User: The target is the mannose-6-phosphate isomerase type II C-terminal domain-containing protein, and the binder is a nanobody. Which surface of the target does the binder cover, and how does it hold on at the start?
Target sequence: MQNLNEEVIRPWGSYYNIQGDNNSGYKVKKLIISTGKRISLQSHKKRSEHWIIIKGTAKIRLGDDYHILNKNQSIYVPCGVLHRIENIGNENVEIIEVQVGSYLGEDDIERFHDDFDRT
Starting nanobody: QVQLVESGGGLVQAGGSLRLSCAASGSTFSIGTAGWYRQAPGKQREVVATSYSLGITDYADSVKGRFTISRDNDKNTVDLQMNNLKPEDTADYYCRAPFILGGNVLEPYWGQGTQVTVSS

Backbone model:
Amino acid sequence: MQNLNEEVIRPWGSYYNIQGDNNSGYKVKKLIISTGKRISLQSHKKRSEHWIIIKGTAKIRLGDDYHILNKNQSIYVPCGVLHRIENIGNENVEIIEVQVGSYLGEDDIERFHDDFDRT
Amino acid sequence: QVQLVESGGGLVQAGGSLRLSCAASGSTFSIGTAGWYRQAPGKQREVVATSYSLGITDYADSVKGRFTISRDNDKNTVDLQMNNLKPEDTADYYCRAPFILGGNVLEPYWGQGTQVTVSS
């Protein structure tokens, strides 16, 4: 069970679960990515994601395409598409992530490359 | 629908220069991360130069120092200045970029291409 508004620590930074649950059809998170860190290259089978950059400069991989986004920019991550966020700036990257899908559990993840050797 | 349209291709002698232009048709959208690609007969399409946001650019090793990618936000264009052209630069050249609407990065599109032929 995930507690809302409680910080979850990760090797790349942290996130908060703000609203929604695994079966509500949506979930809202805030991601905080430390300078020089990136999340794993990953995909999800049962959800899509919408990302809004609220702080910092992020290099985003989406499939085979790359984007550099900063505050007030947004991007859609389709279900099944490889994606990654990397903080290339000198301050934390903060992103509001809205997940939409039939199942939103943290176990719906396939990692293809992880700087921290997580499965 | 908004389209990317390339122009500026043609026949040029080795050592010469050409300027390719990639323009978005329509005025509502801006161009996001834009790349110039090329495909020579019988070869795979390869990236030549990329213009990211914030003035960040990247180039294939084969064109560094000879090609310059630039953008003009007022004209909504991304140009490729090609100097000191060589016969091996002969290819169809394509622009690829997503459009941006209100800060939202949309799906990328390919242009139709423009032919560059460099004679020796």

Advisor: It covers a face built mostly from strands, running through the target's Asp65 to Leu69 and Asn72 to Tyr76, with Thr57 and Lys59 alongside. The surface is mixed: Tyr66, Ile68, Leu69 and Ile75 are greasy, Asn72, Gln73 and Ser74 are polar, and Lys59 and Asp65 carry opposite charges.

In the starting nanobody, CDR2 places Tyr52 against the target's Tyr66 and Ile68, and Ile56 against Ile68, while the Ser53 side chain hydrogen-bonds to the backbone of Ile68. In CDR3, Arg96 forms a salt bridge with the target's Asp65, Pro98 rests on His67, and Val105 sits against Leu69 and Ile75. Asn104 hydrogen-bonds to the target's Ser74, and the backbones of Gly103 and Val105 bond to the backbone of that same serine.

Structures and outcomes alike are computed, not measured: every verdict on binding is a prediction read from a modelled interface. Residues are numbered sequentially along each chain, not by an antibody scheme.

User: Take S53Q with R96T. Could you check whether this pair gives the target a stronger partner than the current lead, which is still the starting design?

Advisor: Ser53 in CDR2 holds the backbone of the target's Ile68, and Arg96 in CDR3 pairs with Asp65. The prediction is a much weaker partner, so neither mutation is kept. The model finds no dependable placement for either new residue. Threonine has no charge to offer Asp65, which probably hurts, but the pair doesn't show how the blame divides.

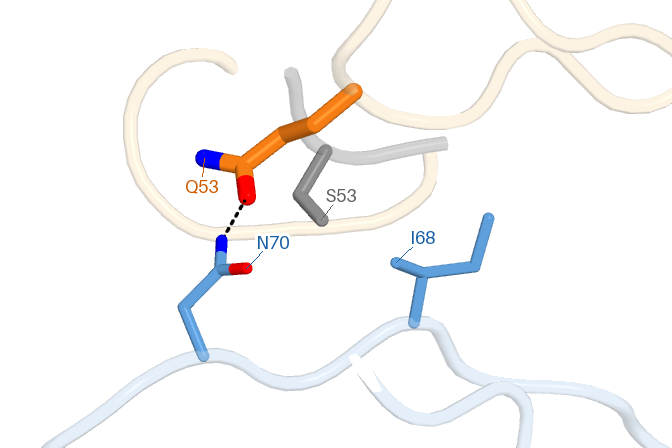
Close-up of S53Q near the target's Ile68 and Asn70, with the old side chain in gray, the new one in orange and the target's residues in blue. Throughout, dashed lines are the polar contacts of just the one model drawn; the text counts only contacts that most of the models share.

User: What's the predicted binding outcome of Y52I, G103F and N104K together?

Advisor: Tyr52 lies on the target's Tyr66 and Ile68, Gly103 bonds backbone to backbone with Ser74, and Asn104 hydrogen-bonds to Ser74. The outcome is a large predicted reduction, and the lead stays as it was. No trustworthy pose emerges. One plausible factor is bulk, since phenylalanine is far larger than the glycine it replaces, but three mutations at once leave the cause open.

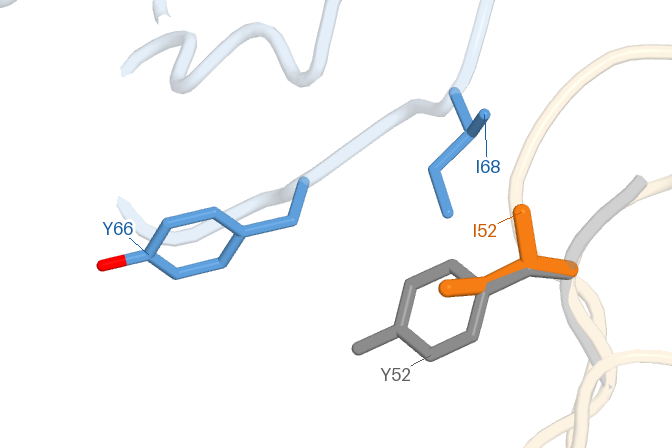
Close-up of Y52I, laid onto the earlier design's pose, near the target's Tyr66 and Ile68.

User: Claim: the N104H variant and the current lead bind the target about equally. True or false?

Advisor: Asn104 sits in CDR3, where it hydrogen-bonds to the target's Ser74. The claim is false by the prediction; the variant binds better, and N104H is carried forward. His104 keeps the hydrogen bond to Ser74 and also rests against Ile75. The likely reason is that a histidine ring can make a polar contact and still offer a flat surface to a greasy neighbor.

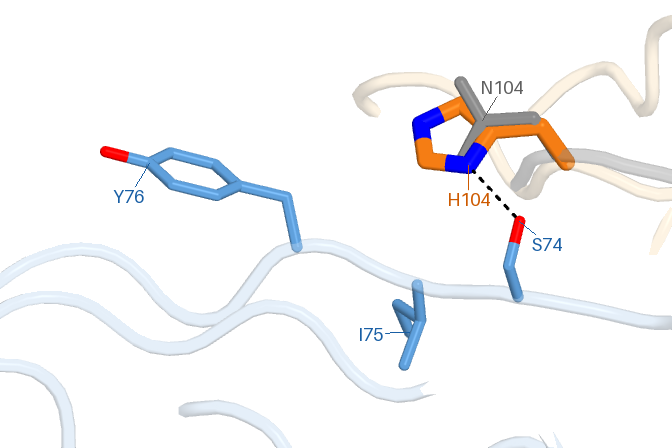
Close-up of N104H near the target's Ser74, Ile75 and Tyr76.

User: If S53Y and G103S were adopted together, would they be worth keeping for binding?

Advisor: Ser53 still bonds to the backbone of the target's Ile68, and Gly103 still pairs backbone to backbone with Ser74. The answer is no: predicted binding declines sharply, and both mutations are dropped. Neither new residue gets a reliable position. Tyrosine is much bulkier than serine, which may crowd this spot, though the contacts don't say which change matters more.

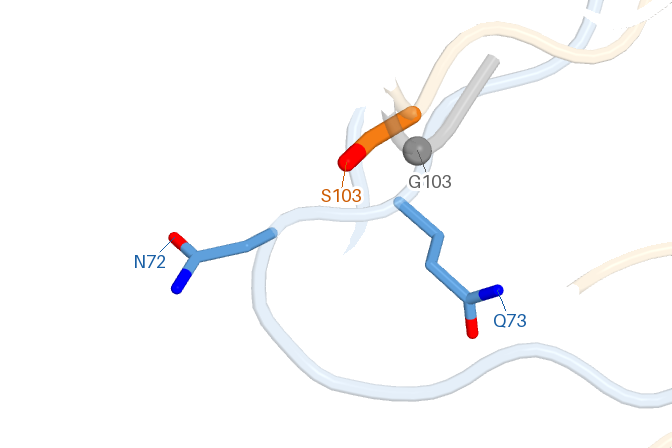
Close-up of G103S near the target's Asn72 and Gln73.

User: Could you check whether H104G makes a stronger partner than the current lead?

Advisor: His104 is the residue that bonds to the target's Ser74 and leans on Ile75. The variant is predicted to be a far weaker partner, so His104 stays. The modelled pose is no longer dependable. This mutation stands alone, so the loss traces to position 104: glycine has no side chain to supply either contact, which is the likely reason.

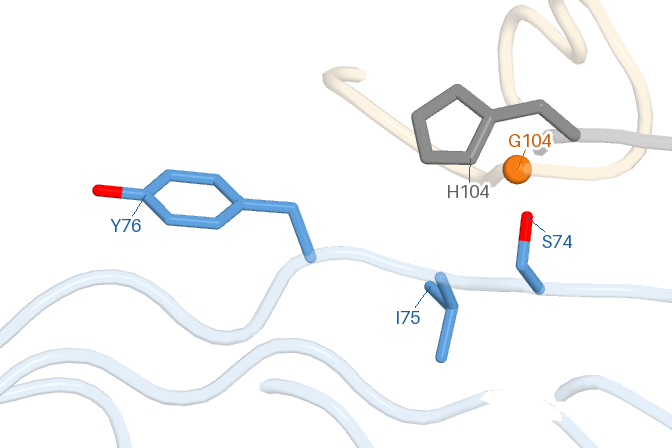
Close-up of H104G, laid onto the earlier design's pose, near the target's Ser74, Ile75 and Tyr76.

User: What's the predicted outcome of H104I with V105L?

Advisor: His104 has the two contacts just described. Its neighbor Val105 sits against the target's Leu69 and Ile75 and bonds through its backbone to Ser74. The outcome is another large predicted reduction, and the lead is unchanged. Neither replacement settles into a believable pose. Isoleucine is greasy enough for Ile75 but can't hydrogen-bond to Ser74 through its side chain, a probable weakness. The share due to V105L can't be separated.

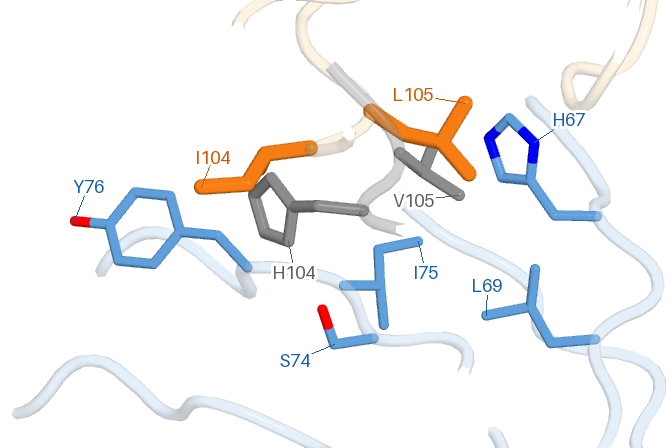
Close-up of V105L and H104I near the target's His67, Leu69, Ser74, Ile75 and Tyr76.

User: Claim: the variant with Y52G and L54I binds about as well as the current lead. True or false?

Advisor: In the current lead, Tyr52 covers the target's Lys59, Tyr66 and Ile68, while Leu54 only grazes Thr57, Ile68 and Asn70. The claim is false; the variant is predicted to bind worse, and it is set aside. Gly52 has just a faint touch on Ile68, and Ile54 grazes Thr57 and Asn70. Ser53 loses its bond to the Ile68 backbone, Thr33 moves its own hydrogen bond from the backbone of Tyr66 to that of Ile68, and Ile56 reaches Ile88. The missing tyrosine surface is the likeliest cost, though the two mutations came together.

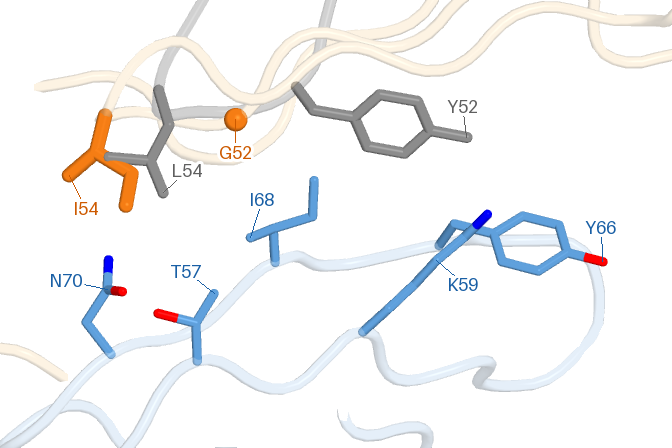
Close-up of Y52G and L54I near the target's Thr57, Lys59, Tyr66, Ile68 and Asn70.

User: If Y52R were adopted by itself, would it be worth keeping for binding?

Advisor: Tyr52 is the same CDR2 residue, resting on the target's Lys59, Tyr66 and Ile68. No; binding is predicted to decline by a wide margin, and Tyr52 stays. The arginine has no dependable pose. It puts a positive charge near the target's Lys59, also positive, and gives up an aromatic ring beside Tyr66 and Ile68, so poor chemical fit is a reasonable inference.

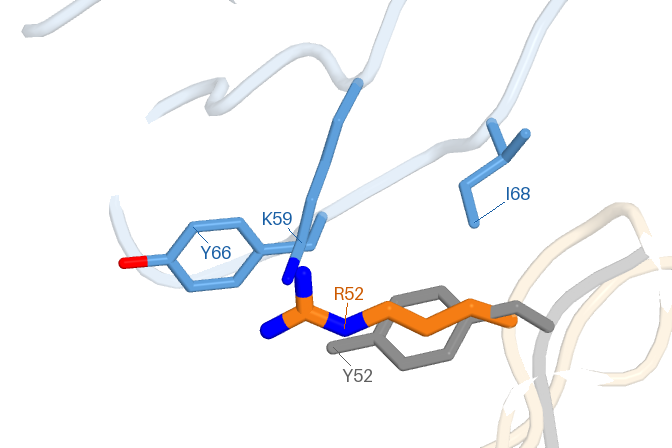
Close-up of Y52R, laid onto the earlier design's pose, near the target's Lys59, Tyr66 and Ile68.

User: Could you check whether T33S with Y52L gives a stronger partner than the current lead?

Advisor: Thr33 in CDR1 hydrogen-bonds to the backbone of the target's Tyr66 and rests on that residue, and Tyr52 has the contacts already given. The variant is predicted to be roughly an equivalent partner, so the lead is kept. Ser33 retains the hydrogen bond but not the packing. Leu52 still covers Tyr66 and Ile68, though not Lys59, and Leu54 now leans on Ile68, while Ser53 loses its bond to the Ile68 backbone. Leucine is greasy, which probably lets it stand in for part of the tyrosine.

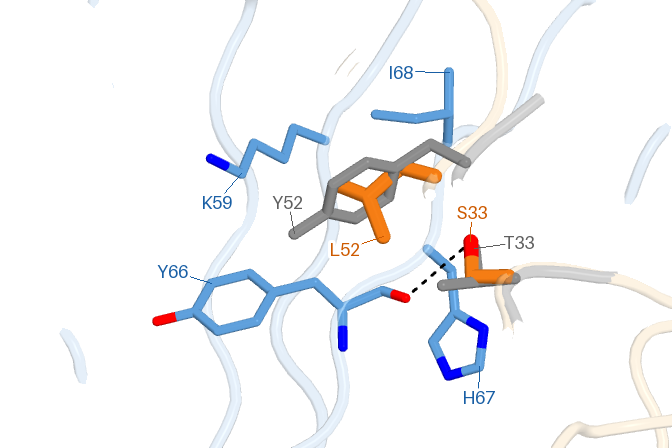
Close-up of Y52L and T33S near the target's Lys59, Tyr66, His67 and Ile68.

User: What's the predicted outcome of Y52R combined with I100L?

Advisor: Tyr52 is unchanged in the lead, and Ile100 in CDR3 has only a light touch on the target's Gln73. The outcome is a large predicted reduction, and neither mutation is kept. Neither residue can be placed with any assurance. Y52R alone already fares this badly, so the arginine is probably enough to account for it, and the effect of I100L stays hidden.

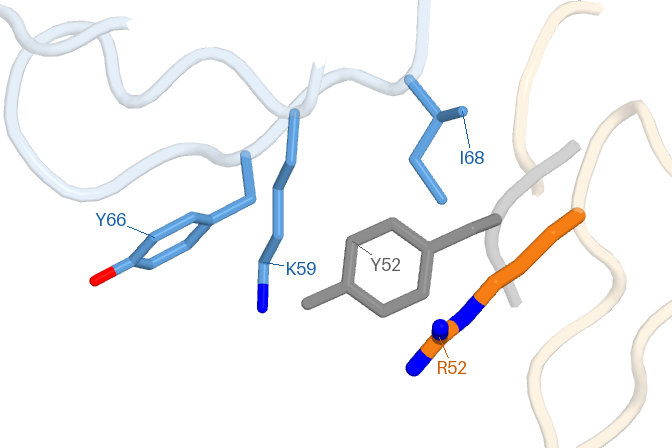
Close-up of Y52R near the target's Lys59, Tyr66 and Ile68.

User: Claim: adding T28N and G32F leaves binding about equal to the current lead. True or false?

Advisor: Both positions are in CDR1, and neither Thr28 nor Gly32 has a lasting contact with the target. The claim is false; the variant is predicted to bind far better, and both mutations are carried forward. Phe32 now covers the target's Leu69 and Gln73, while Asn28 still touches nothing. Thr33 shifts from Tyr66 to His67, where it both packs and hydrogen-bonds, and Ile100 rests on Gln73. The new aromatic surface is the likely source of the gain, though no variant tests G32F apart from T28N.

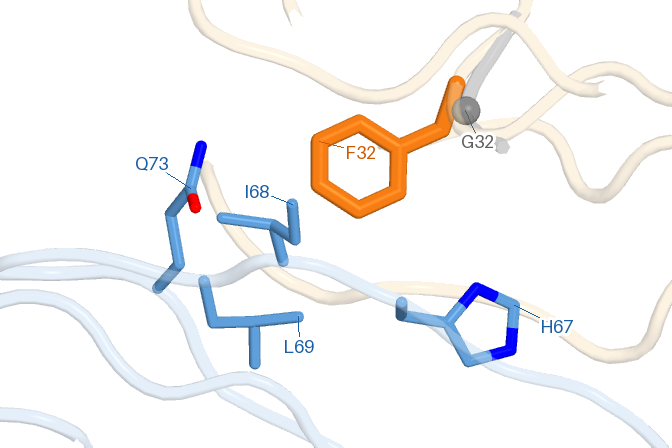
Close-up of G32F near the target's His67, Ile68, Leu69 and Gln73.

User: If D58E were adopted, would it be worth keeping for binding?

Advisor: Asp58, at the end of CDR2, has no steady contact with the target. Not especially; predicted binding barely changes, and the mutation isn't carried forward. Glu58 does form a salt bridge with the target's Lys59, probably because its side chain is longer with the same negative charge. The modelled bridge simply brings no clear benefit.

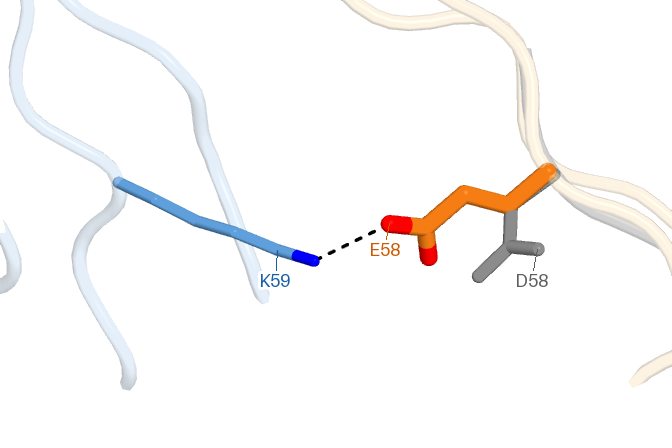
Close-up of D58E near the target's Lys59.

User: Could you check whether D58E, L101R and G103N together make a stronger partner than the current lead?

Advisor: Asp58 and Leu101 lack steady target contacts, and Gly103 holds Ser74 backbone to backbone. The prediction is a weaker partner, so all three are left out. Glu58 again bridges to the target's Lys59, and Asn103 keeps the backbone bond while resting on Asn72 and Gln73. Arg101 touches nothing, and Ile100 loses its place on Gln73. D58E alone is neutral, so the cost probably lies with the other two mutations or their combination, but the contacts don't settle which.

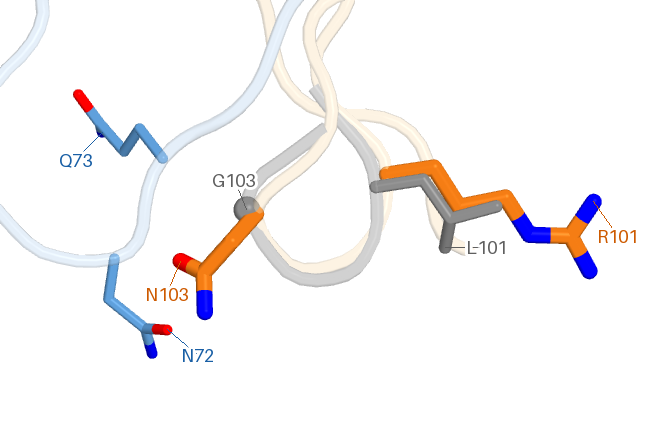
Close-up of G103N and L101R near the target's Asn72 and Gln73.

User: What's the predicted outcome of F32E, Y52S and G103N?

Advisor: Phe32 covers the target's Leu69 and Gln73, Tyr52 now spans Lys59, Tyr66, His67 and Ile68, and Gly103 has its backbone bond to Ser74. The outcome is a large predicted reduction, and the lead stands. The model can't position any of the three well. Two aromatic side chains give way to a charged one and a small polar one, a likely handicap on so greasy a patch, but the separate effects are unknown.

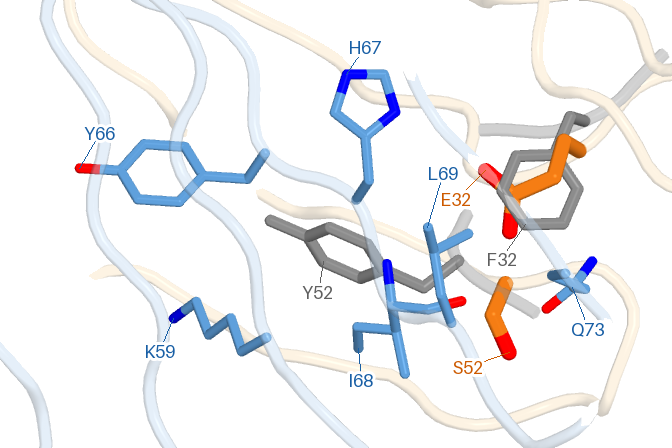
Close-up of F32E and Y52S near the target's Lys59, Tyr66, His67, Ile68, Leu69 and Gln73.

User: Claim: the variant with D58E, P98A and G103N binds about as well as the current lead. True or false?

Advisor: Asp58 touches nothing lasting, Pro98 rests on the target's His67, and Gly103 bonds to the Ser74 backbone. The claim is false; the variant is predicted to bind better, and all three mutations are carried forward. Glu58 bridges to Lys59, and Asn103 lies on Asn72 while keeping its backbone bond. Ala98 only skims His67, but Val105 now reaches that histidine, Phe32 adds Ile68, and Pro108 meets Asp65. The smaller alanine may let neighbors settle closer. Since D58E alone is neutral, the gain probably needs P98A, G103N or both.

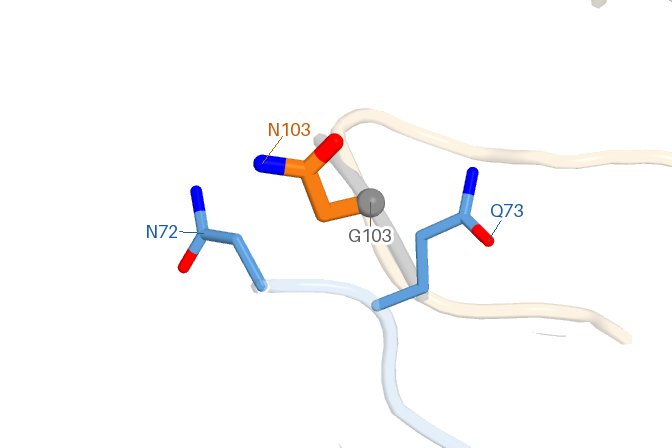
Close-up of G103N near the target's Asn72 and Gln73.

User: If F29S were adopted, would it be worth keeping for binding?

Advisor: Phe29 is in CDR1 and has no steady contact with the target. Not especially; binding is predicted to stay about the same, so the lead keeps Phe29. Ser29 makes no lasting contact either, which fits the flat result.

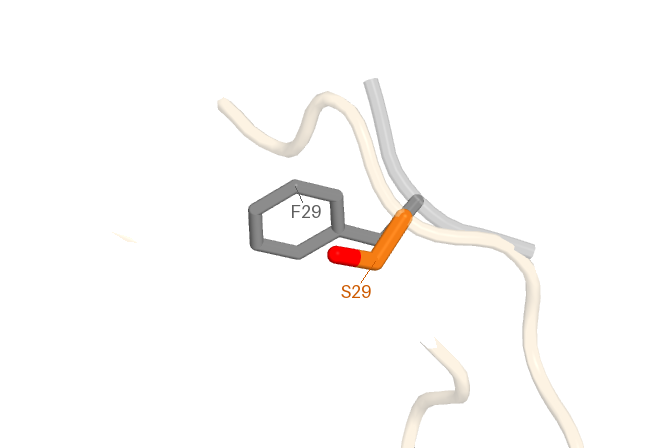
Close-up of F29S, with no target residue close enough to be drawn.

User: Could you check whether Y52E with N103H gives a stronger partner than the current lead?

Advisor: Tyr52 covers the target's Tyr66, His67 and Ile68, and Asn103 rests on Asn72 with its backbone bonded to Ser74. The variant is predicted to be a far weaker partner, and both mutations are rejected. Neither residue has a credible pose. Glutamate swaps an aromatic ring for a charge beside Ile68, a probable drawback, though N103H may contribute.

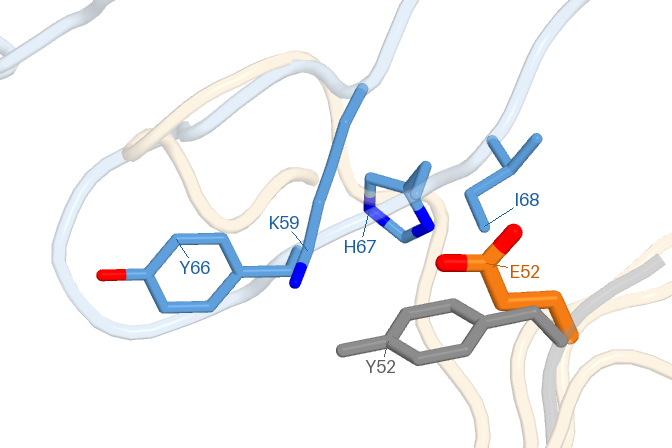
Close-up of Y52E, laid onto the earlier design's pose, near the target's Lys59, Tyr66, His67 and Ile68.

User: What's the predicted outcome of F32L with H104N?

Advisor: Phe32 covers the target's Ile68, Leu69 and Gln73, and His104 bonds to Ser74 while leaning on Ile75. The outcome is a predicted reduction, and the lead is retained. Leu32 sits on His67 and Leu69 instead, and Asn104 keeps the Ser74 bond but loses Ile75. Val105 also lets go of His67, and Pro108 of Asp65. Less nonpolar and ring surface is the likely reason, with the two mutations' shares unresolved.

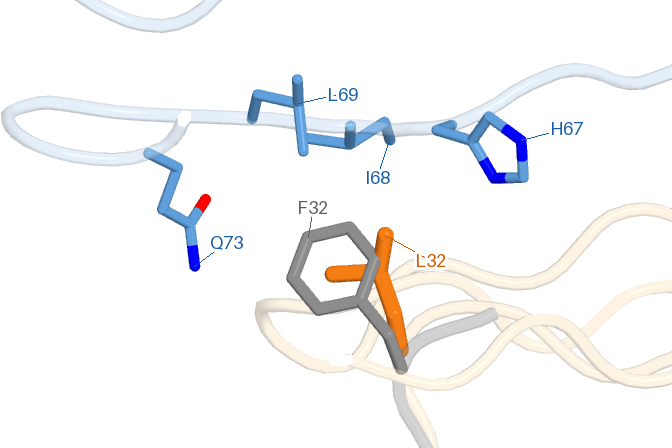
Close-up of F32L near the target's His67, Ile68, Leu69 and Gln73.

User: Which design is the overall best, and what does it carry?

Advisor: It is the lead that F32L and H104N fail to improve, and it is predicted to bind far better than the starting design. It carries T28N, G32F, D58E, P98A, G103N and N104H.
Final nanobody: QVQLVESGGGLVQAGGSLRLSCAASGSNFSIFTAGWYRQAPGKQREVVATSYSLGITEYADSVKGRFTISRDNDKNTVDLQMNNLKPEDTADYYCRAAFILGNHVLEPYWGQGTQVTVSS

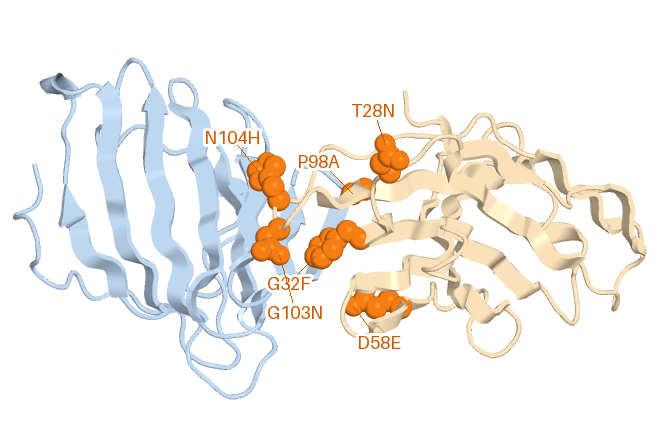
The whole final complex, with the target in pale blue, the binder in pale orange and the side chains that differ from the start as orange spheres.

User: So what does this target want from a binder?

Advisor: The predictions favor a broad greasy and aromatic surface, edged with well-matched polar contacts. At binder position 52, they favor tyrosine over the target's Tyr66 to Ile68 stretch. Leucine roughly holds its own alongside T33S, arginine fails even alone, and glycine, serine, glutamate and isoleucine appear only in losing combinations. At position 32, phenylalanine over Leu69 and its neighbors looks valuable, with the caution that it arrived with T28N.

Position 104 favors a side chain that can both hydrogen-bond to the target's Ser74 and rest on Ile75. Histidine does both, asparagine does less, and glycine is clearly poor. Next door, asparagine at 103 suits the polar Asn72, but it helps only in the company of P98A and D58E, and fails in other company.

For charge, Arg96 opposite the target's Asp65 is sensible to keep, though its loss was tried only alongside S53Q. Glu58 opposite Lys59 is acceptable rather than decisive. Ser53 is best left small: both larger replacements sit in failing pairs, yet its hydrogen bond can vanish without clear cost when Leu52 and Ser33 are present. Val105 also merits caution, since its only replacement failed together with H104I.

What the predictions advise against is placing charge at position 52, stripping the side chain from 104, or expecting much from positions such as 29 that never reach the target.